Student: The target is the bacterial ribonuclease VapC: MNVVDSSAWLEYFANDSNASFLARAIERTEKLLVPSLVVYEVFKRVLQQRDEGHALQAVAVMQQGTVVDLDARLALLAARISLERKLPMADSVFLATARVYGATVWTQDADFKDLPGVQFRRHTP
The starting binder is a nanobody, and both chains are numbered sequentially: QLQLVESGGGLVQAGGSMRLSCAASRNVRNLIVGWHRQAPGKQRELVAKILVLRTDYADSVKGRFTISRDNTKNTVYLQMNSLKVEDTAVYYCAAGYLYSKGEYWGQGTQVTVSS

Folding the sequences together gives this model.
Amino acid sequence: MNVVDSSAWLEYFANDSNASFLARAIERTEKLLVPSLVVYEVFKRVLQQRDEGHALQAVAVMQQGTVVDLDARLALLAARISLERKLPMADSVFLATARVYGATVWTQDADFKDLPGVQFRRHTP
Amino acid sequence: QLQLVESGGGLVQAGGSMRLSCAASRNVRNLIVGWHRQAPGKQRELVAKILVLRTDYADSVKGRFTISRDNTKNTVYLQMNSLKVEDTAVYYCAAGYLYSKGEYWGQGTQVTVSS
Repeated sequence: MNVVDSSAWLEYFANDSNASFLARAIERTEKLLVPSLVVYEVFKRVLQQRDEGHALQAVAVMQQGTVVDLDARLALLAARISLERKLPMADSVFLATARVYGATVWTQDADFKDLPGVQFRRHTP
Repeated sequence: QLQLVESGGGLVQAGGSMRLSCAASRNVRNLIVGWHRQAPGKQRELVAKILVLRTDYADSVKGRFTISRDNTKNTVYLQMNSLKVEDTAVYYCAAGYLYSKGEYWGQGTQVTVSS
């Protein structure tokens, strides 16, 4: 199973330098987990930068994976991770989701580069 | 920067068929691509649009035109069947990415339908 953070989704949707790397996770939809908070972050950013039509198309792509909602069990784990790793709420919910499902993290965020098995590439401007 | 080149236009008799091609300089997988047309003296209008997961058509071409994408050739097609004289126009390909700003246009290809 794979989970992709919001900046990586936006890289893919921009067809930017890491898009081909990220496609290996995003386009395997049968193995793709999508935290609902990542849907929120991507929708908001595309809405800001483009319009609602483009934002809804981005969400439609994301929904081809399995959307994972923040339930009480996941929220408790996310809170523990947030304190352990000193991460903001969104990052800790993302990591908690990856941990619960044993999913490989795909990210451009250097804060995650040292996670076991992480698929990390720095964004190149 | 994305470059688009249309081809496949020409002269065709009413009732005939024609296929337009829009060749892109980059991957088309994450593009929204539209075919537009402009008849003499008229405003440019959207004819067909291919999104990531669906296609949309103008009412005037539904059932006659089909838009499709071949990611291996970075090309979007417009198959035009049952052509009518009123389909005569310059056809333009236009595209944009979901997240990055900007819309890119080809130079157009002429389609002429004779009775």
Where do they meet?

Tutor: On a mostly helical target surface that includes Tyr12, Phe13, Glu27, Arg50, Gln57 and Val61. The binder contributes Arg29, Asn30 and Ile32 from CDR1, Leu51 to Leu53 from CDR2, and Tyr97 to Lys101 from CDR3. All structures and outcomes here are computed, not measured.

Student: Is binding gained or reduced with L98S/Y99E?

Tutor: Greatly reduced, the prediction says. Binder Leu98 rests against target Phe13, Gln57 and Ala58, while binder Tyr99 nestles among target Leu10, Phe13, Val46 and their neighbours. Small polar or charged replacements probably suit these greasy surfaces poorly, and no reliable pose emerges. The start remains our reference, the best design so far.

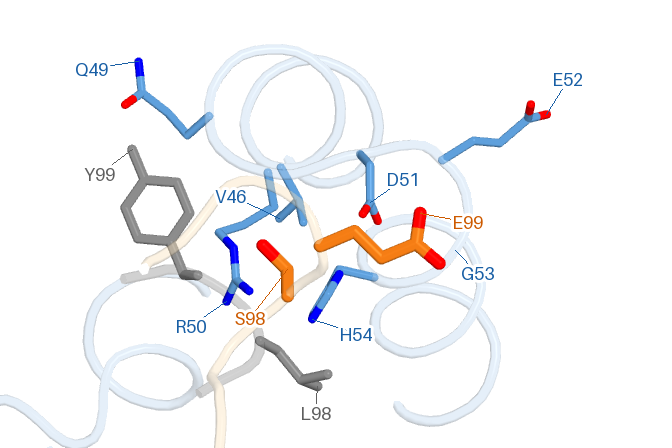
L98S/Y99E laid onto the earlier pose, with old side chains gray, new ones orange, and target residues, including Val46 and Arg50, blue. Each close-up shows one of several predicted models, with close polar atoms joined by dashes; a bond that most other predictions lack is treated as absent in the text.

Student: Tell me what I32L does to affinity.

Tutor: Raises it, in the model. The side chain trades target His54 for Gln57, perhaps because moving its branch point improves the fit. Binder Asn30 gains contact with target Val61 but loses a hydrogen bond to the target's Tyr12 backbone. This mutant becomes the reference.

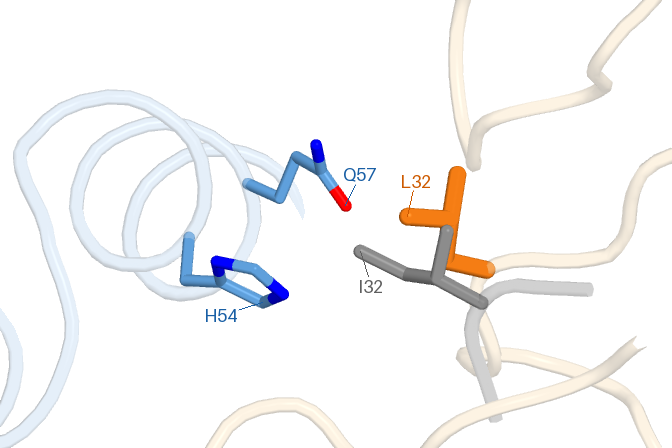
I32L beside target His54 and Gln57.

Student: Is V52N/Y97L a gain or a loss?

Tutor: Seemingly a large loss, as modelled. Binder Val52 touches target Val61 and Gln64, and binder Tyr97 hydrogen-bonds to target Asn15. One mutation adds polarity and the other removes a ring and hydroxyl. Either could matter, and the mutant cannot be placed reliably.

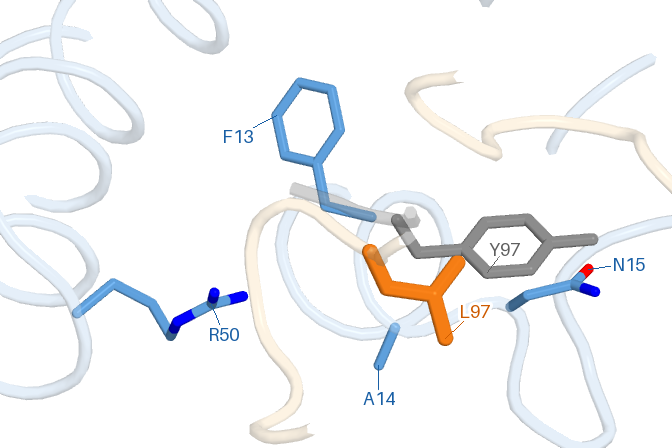
Y97L near target Phe13, Asn15 and Arg50.

Student: What's the likely effect of S100E/K101F?

Tutor: A large predicted loss, with no dependable pose. Binder Ser100 sits against target Ala14, and binder Lys101 against target Arg50. Bulkier groups may crowd this end of the loop.

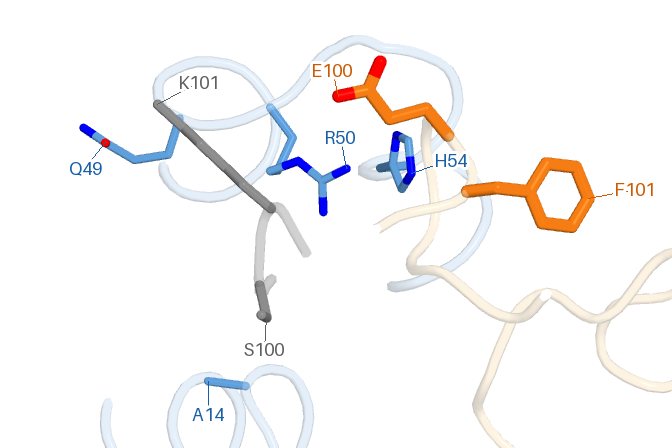
S100E/K101F laid onto the earlier pose, near target Ala14 and Arg50.

Student: Does L98A/K101E bind more poorly than the reference, as my colleague thinks?

Tutor: Yes, far more poorly by prediction. It trims a leucine that touches target Phe13, Gln57 and Ala58, and reverses a charge beside target Arg50. Without a trustworthy pose, the contacts cannot explain the loss.

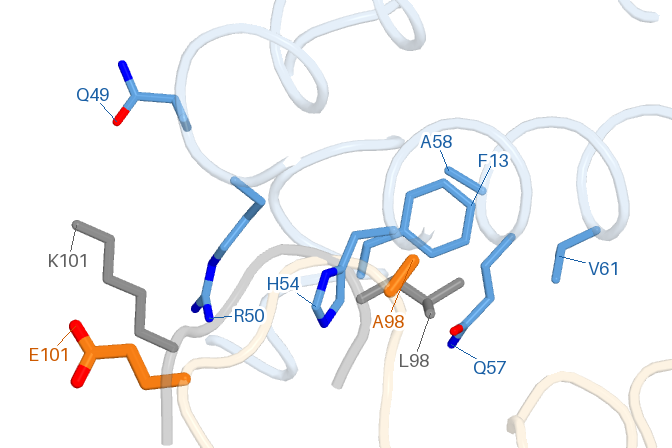
L98A/K101E near target Phe13, Arg50 and Gln57.

Student: Does Y99V weaken or tighten the interaction?

Tutor: It weakens the modelled interaction. Valine keeps target Phe13 and Ala14 but no longer reaches Leu10, Arg45, Val46 or Gln49, and the loop loses backbone hydrogen bonds to target Phe13. Hydrophobicity without reach seems insufficient.

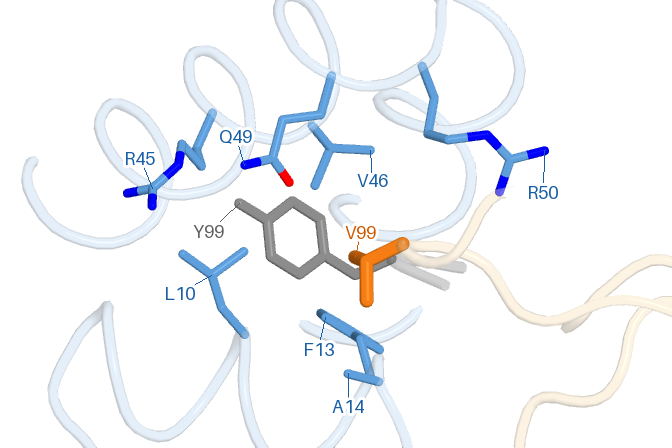
Y99V among target Leu10, Phe13, Ala14 and Val46.

Student: Is binding gained or reduced with N30F/L98A?

Tutor: Gained, by a large predicted margin. Binder Asn30 hydrogen-bonds to target Tyr12 and Gln64, whereas phenylalanine lies across target Glu27, Thr29, Val61 and Gln64. Binder Ala98 still touches target Phe13, Gln57 and Ala58. Broader packing may outweigh the lost hydrogen bonds, though neither mutation is tested alone. Both enter the reference.

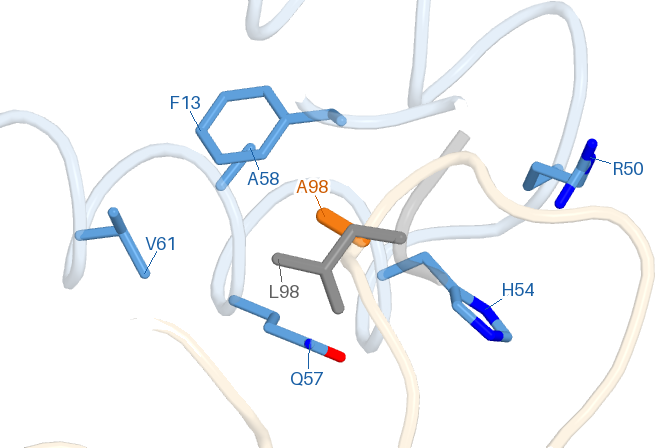
L98A beside target Phe13, Gln57 and Ala58.

Student: Tell me what R29Q/L32V does to affinity.

Tutor: Lowers predicted affinity sharply, leaving the pose uncertain. Binder Arg29 hydrogen-bonds to target Thr29 and Gln64, and binder Leu32 meets target Gln57. Both replacements are shorter and may not reach.

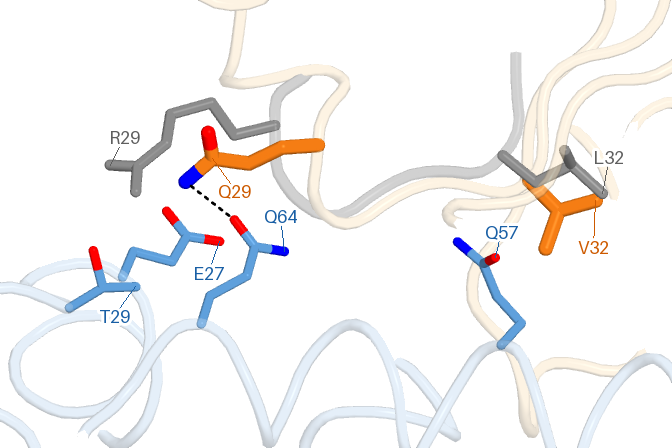
R29Q/L32V near target Thr29, Gln57 and Gln64.

Student: In your view, is Y97N a gain or a loss?

Tutor: A large computed loss. Binder Tyr97 covers target Tyr12, Phe13 and Asn15, while asparagine keeps only Phe13. Binder Tyr99 also loses its backbone hydrogen bond to target Phe13, so the ring at 97 may help seat the loop.

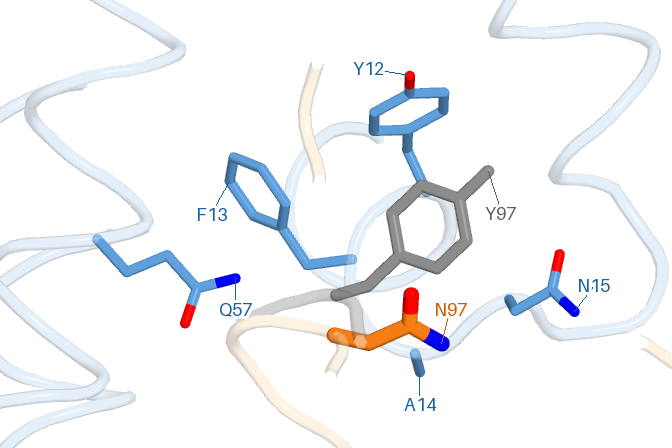
Y97N beside target Tyr12, Phe13 and Asn15.

Student: What's the likely effect of F30P/Y97N?

Tutor: A large loss is expected, and no clear pose emerges. Y97N is already costly alone. Proline also removes the ring lying on target Thr29 and Val61, and may distort CDR1, but its share is unknown.

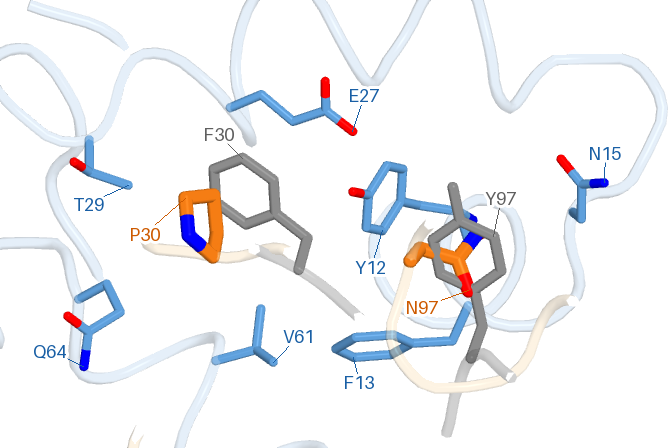
F30P/Y97N near target Tyr12, Phe13, Thr29 and Val61.

Student: My colleague thinks F30H binds more poorly than the reference. Does it?

Tutor: Yes, much more poorly in the prediction, with no reliable placement. Histidine is aromatic but smaller and more polar, so the patch around target Thr29, Val61 and Gln64 seems to prefer a hydrophobic ring.

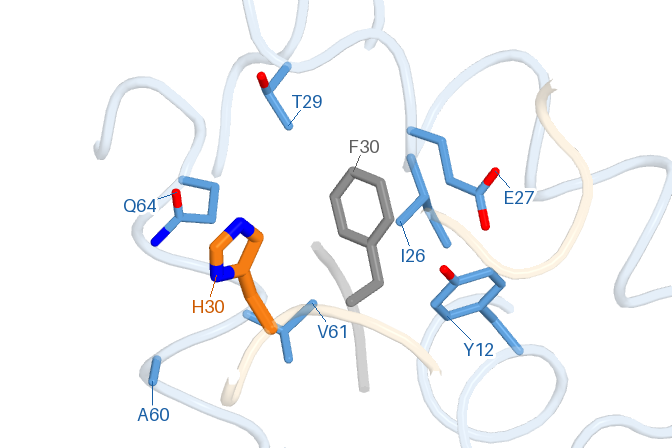
F30H near target Glu27, Thr29, Val61 and Gln64.

Student: Does Y99K weaken or tighten the interaction?

Tutor: It greatly weakens the predicted interaction, and the pose is unresolved. Lysine would replace a ring lying against target Leu10, Phe13 and Val46 with a positive charge near target Arg50, plausibly harming both packing and electrostatics.

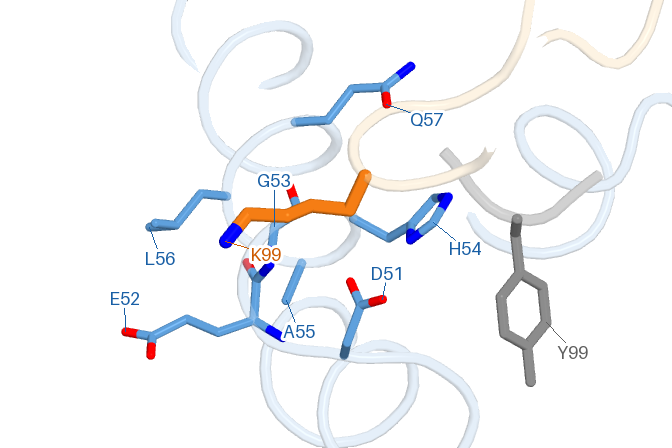
Y99K laid onto the earlier pose, near target Gly53, His54 and Gln57.

Student: Is binding gained or reduced with F30N/L51D?

Tutor: Much reduced, as computed. Binder Asn30 recovers hydrogen bonds to target Tyr12 and Gln64 but covers less surface than phenylalanine. Binder Asp51 keeps target Gln57 and loses Ala60. Lost packing and a partly buried charge could each contribute.

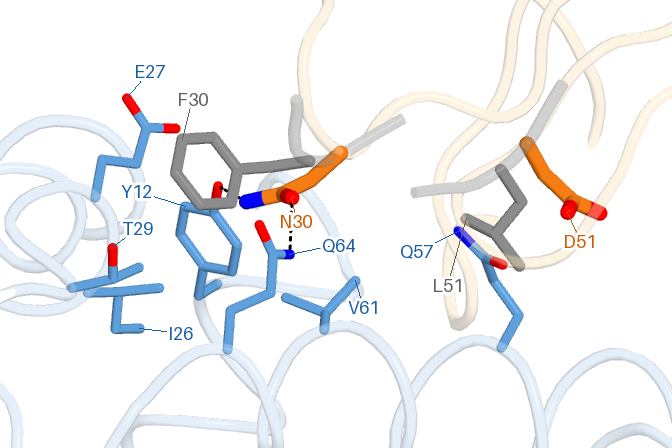
F30N/L51D near target Tyr12, Gln57, Val61 and Gln64.

Student: Tell me what F30H/Y99Q does to affinity.

Tutor: Lowers it steeply in the model, and the binder sits differently. Binder His30 moves to target Ala60, while binder Gln99 leaves the pocket around target Phe13 and only grazes Ala23 and Glu27. F30H is damaging alone, so glutamine's share is unclear.

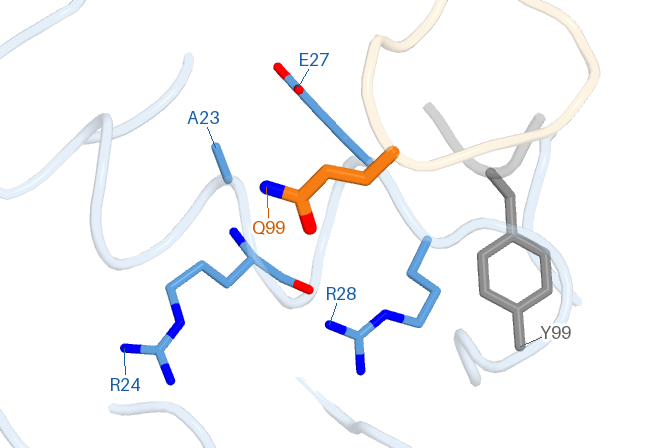
Y99Q near target Ala23 and Glu27, with the old binder laid onto the new pose.

Student: Is L32P a gain or a loss?

Tutor: Seemingly a large loss, with no convincing predicted pose. Proline removes the leucine that meets target Gln57, and its constrained backbone, lacking an amide hydrogen, may disturb the end of CDR1.

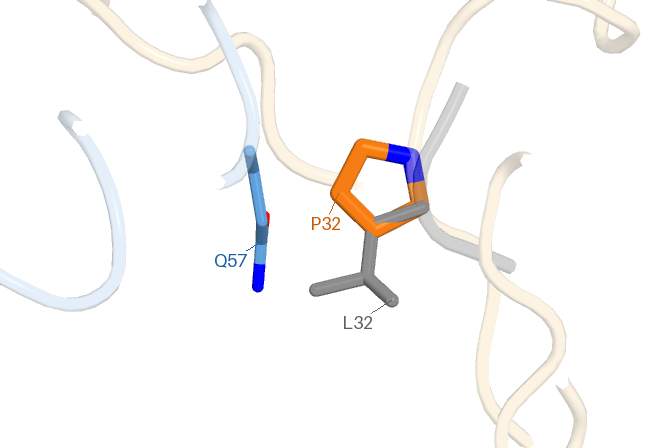
L32P beside target Gln57.

Student: What's the likely effect of L51Y/Y97V?

Tutor: A large modelled loss, without a settled pose. Binder Leu51 touches target Gln57 and Ala60, and binder Tyr97 spans target Tyr12, Phe13 and Asn15. Y97N suggests that losing this ring is costly, but the pair cannot tell us what L51Y does.

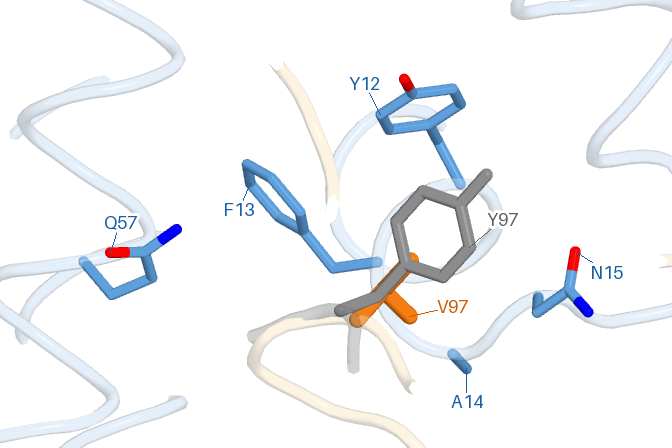
Y97V near target Tyr12, Phe13 and Asn15.

Student: Does L32I/L51Y bind more poorly than the reference, as my colleague thinks?

Tutor: No, it is predicted to bind more strongly and becomes the reference. Both new side chains touch target Gln57. Binder Val52 gains packing and a backbone hydrogen bond there, although it loses target Gln64 and binder Gly96 loses its bond to Gln57. CDR2 may sit more snugly, but neither mutation earns the credit alone.

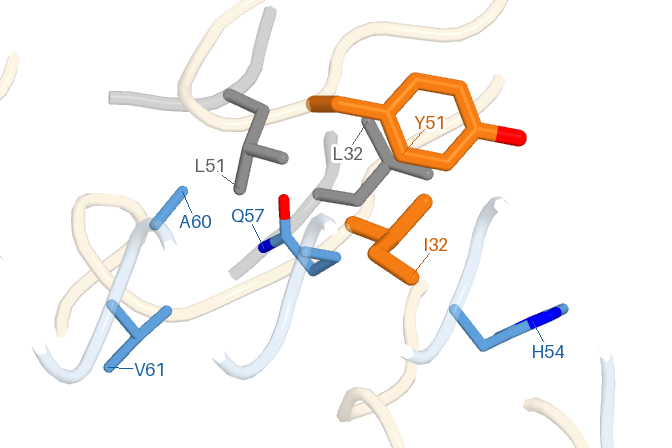
L32I/L51Y near target His54, Gln57 and Ala60.

Student: Does Y51F/Y99S weaken or tighten the interaction?

Tutor: It greatly weakens the computed interaction and changes the pose. Binder position 51 moves from target Gln57 to Tyr12 and Phe13, while binder Ser99 hydrogen-bonds to target Glu27, away from the tyrosine's pocket. Losing that anchor is a plausible cause, though Y51F may contribute.

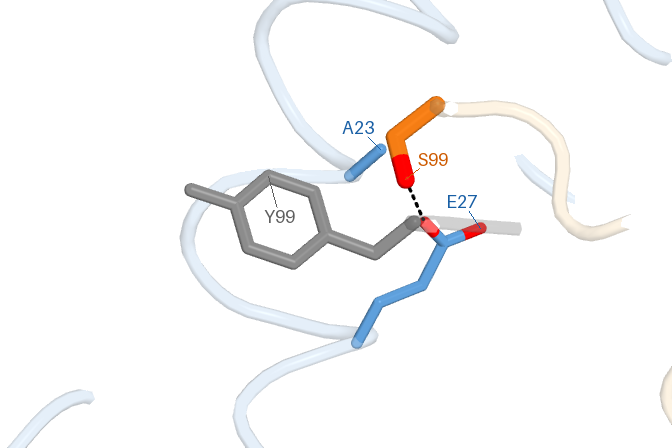
Y99S near target Ala23 and Glu27, with the old binder laid onto the new pose.

Student: Which design ranks highest overall?

Tutor: The L32I/L51Y mutant: QLQLVESGGGLVQAGGSMRLSCAASRNVRFLIVGWHRQAPGKQRELVAKIYVLRTDYADSVKGRFTISRDNTKNTVYLQMNSLKVEDTAVYYCAAGYAYSKGEYWGQGTQVTVSS
With position 32 back to isoleucine, it differs from the start by N30F/L51Y/L98A. Its predicted binding is far better, and its interface is modelled with confidence.

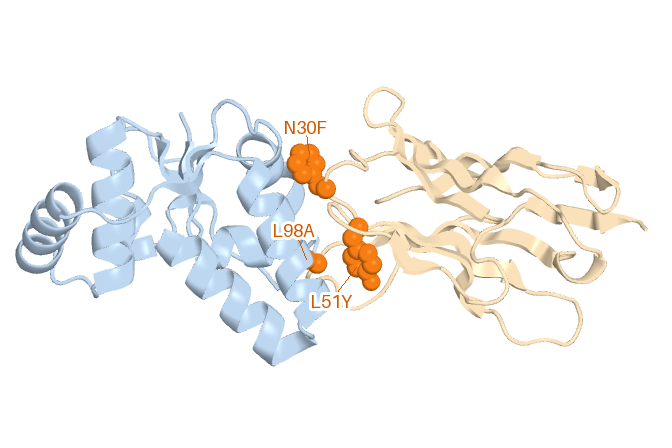
The final complex, with the target pale blue, the binder pale orange and the N30F/L51Y/L98A side chains as orange spheres.

Student: What does this target want from a binder?

Tutor: The predictions favor three aromatic anchors. Binder Tyr99 fills the pocket around target Leu10, Phe13 and Val46, binder Tyr97 covers target Tyr12, Phe13 and Asn15, and binder Phe30 lies across target Glu27, Thr29 and Gln64. Between the tyrosines, alanine suffices at 98, at least alongside Phe30.

Around target Gln57, they favor uncharged packing from binder positions 32, 51 and 52, with isoleucine, tyrosine and valine the best combination tried. Hydrogen bonds complete the fit, from binder Arg29 to target Gln64 and from the CDR3 backbone to target Phe13.

They disfavor smaller, more polar or charged replacements for the anchors, and proline at 32. Bulk at binder positions 100 and 101 and an acid at 51 also look risky, though that evidence comes only from paired mutations.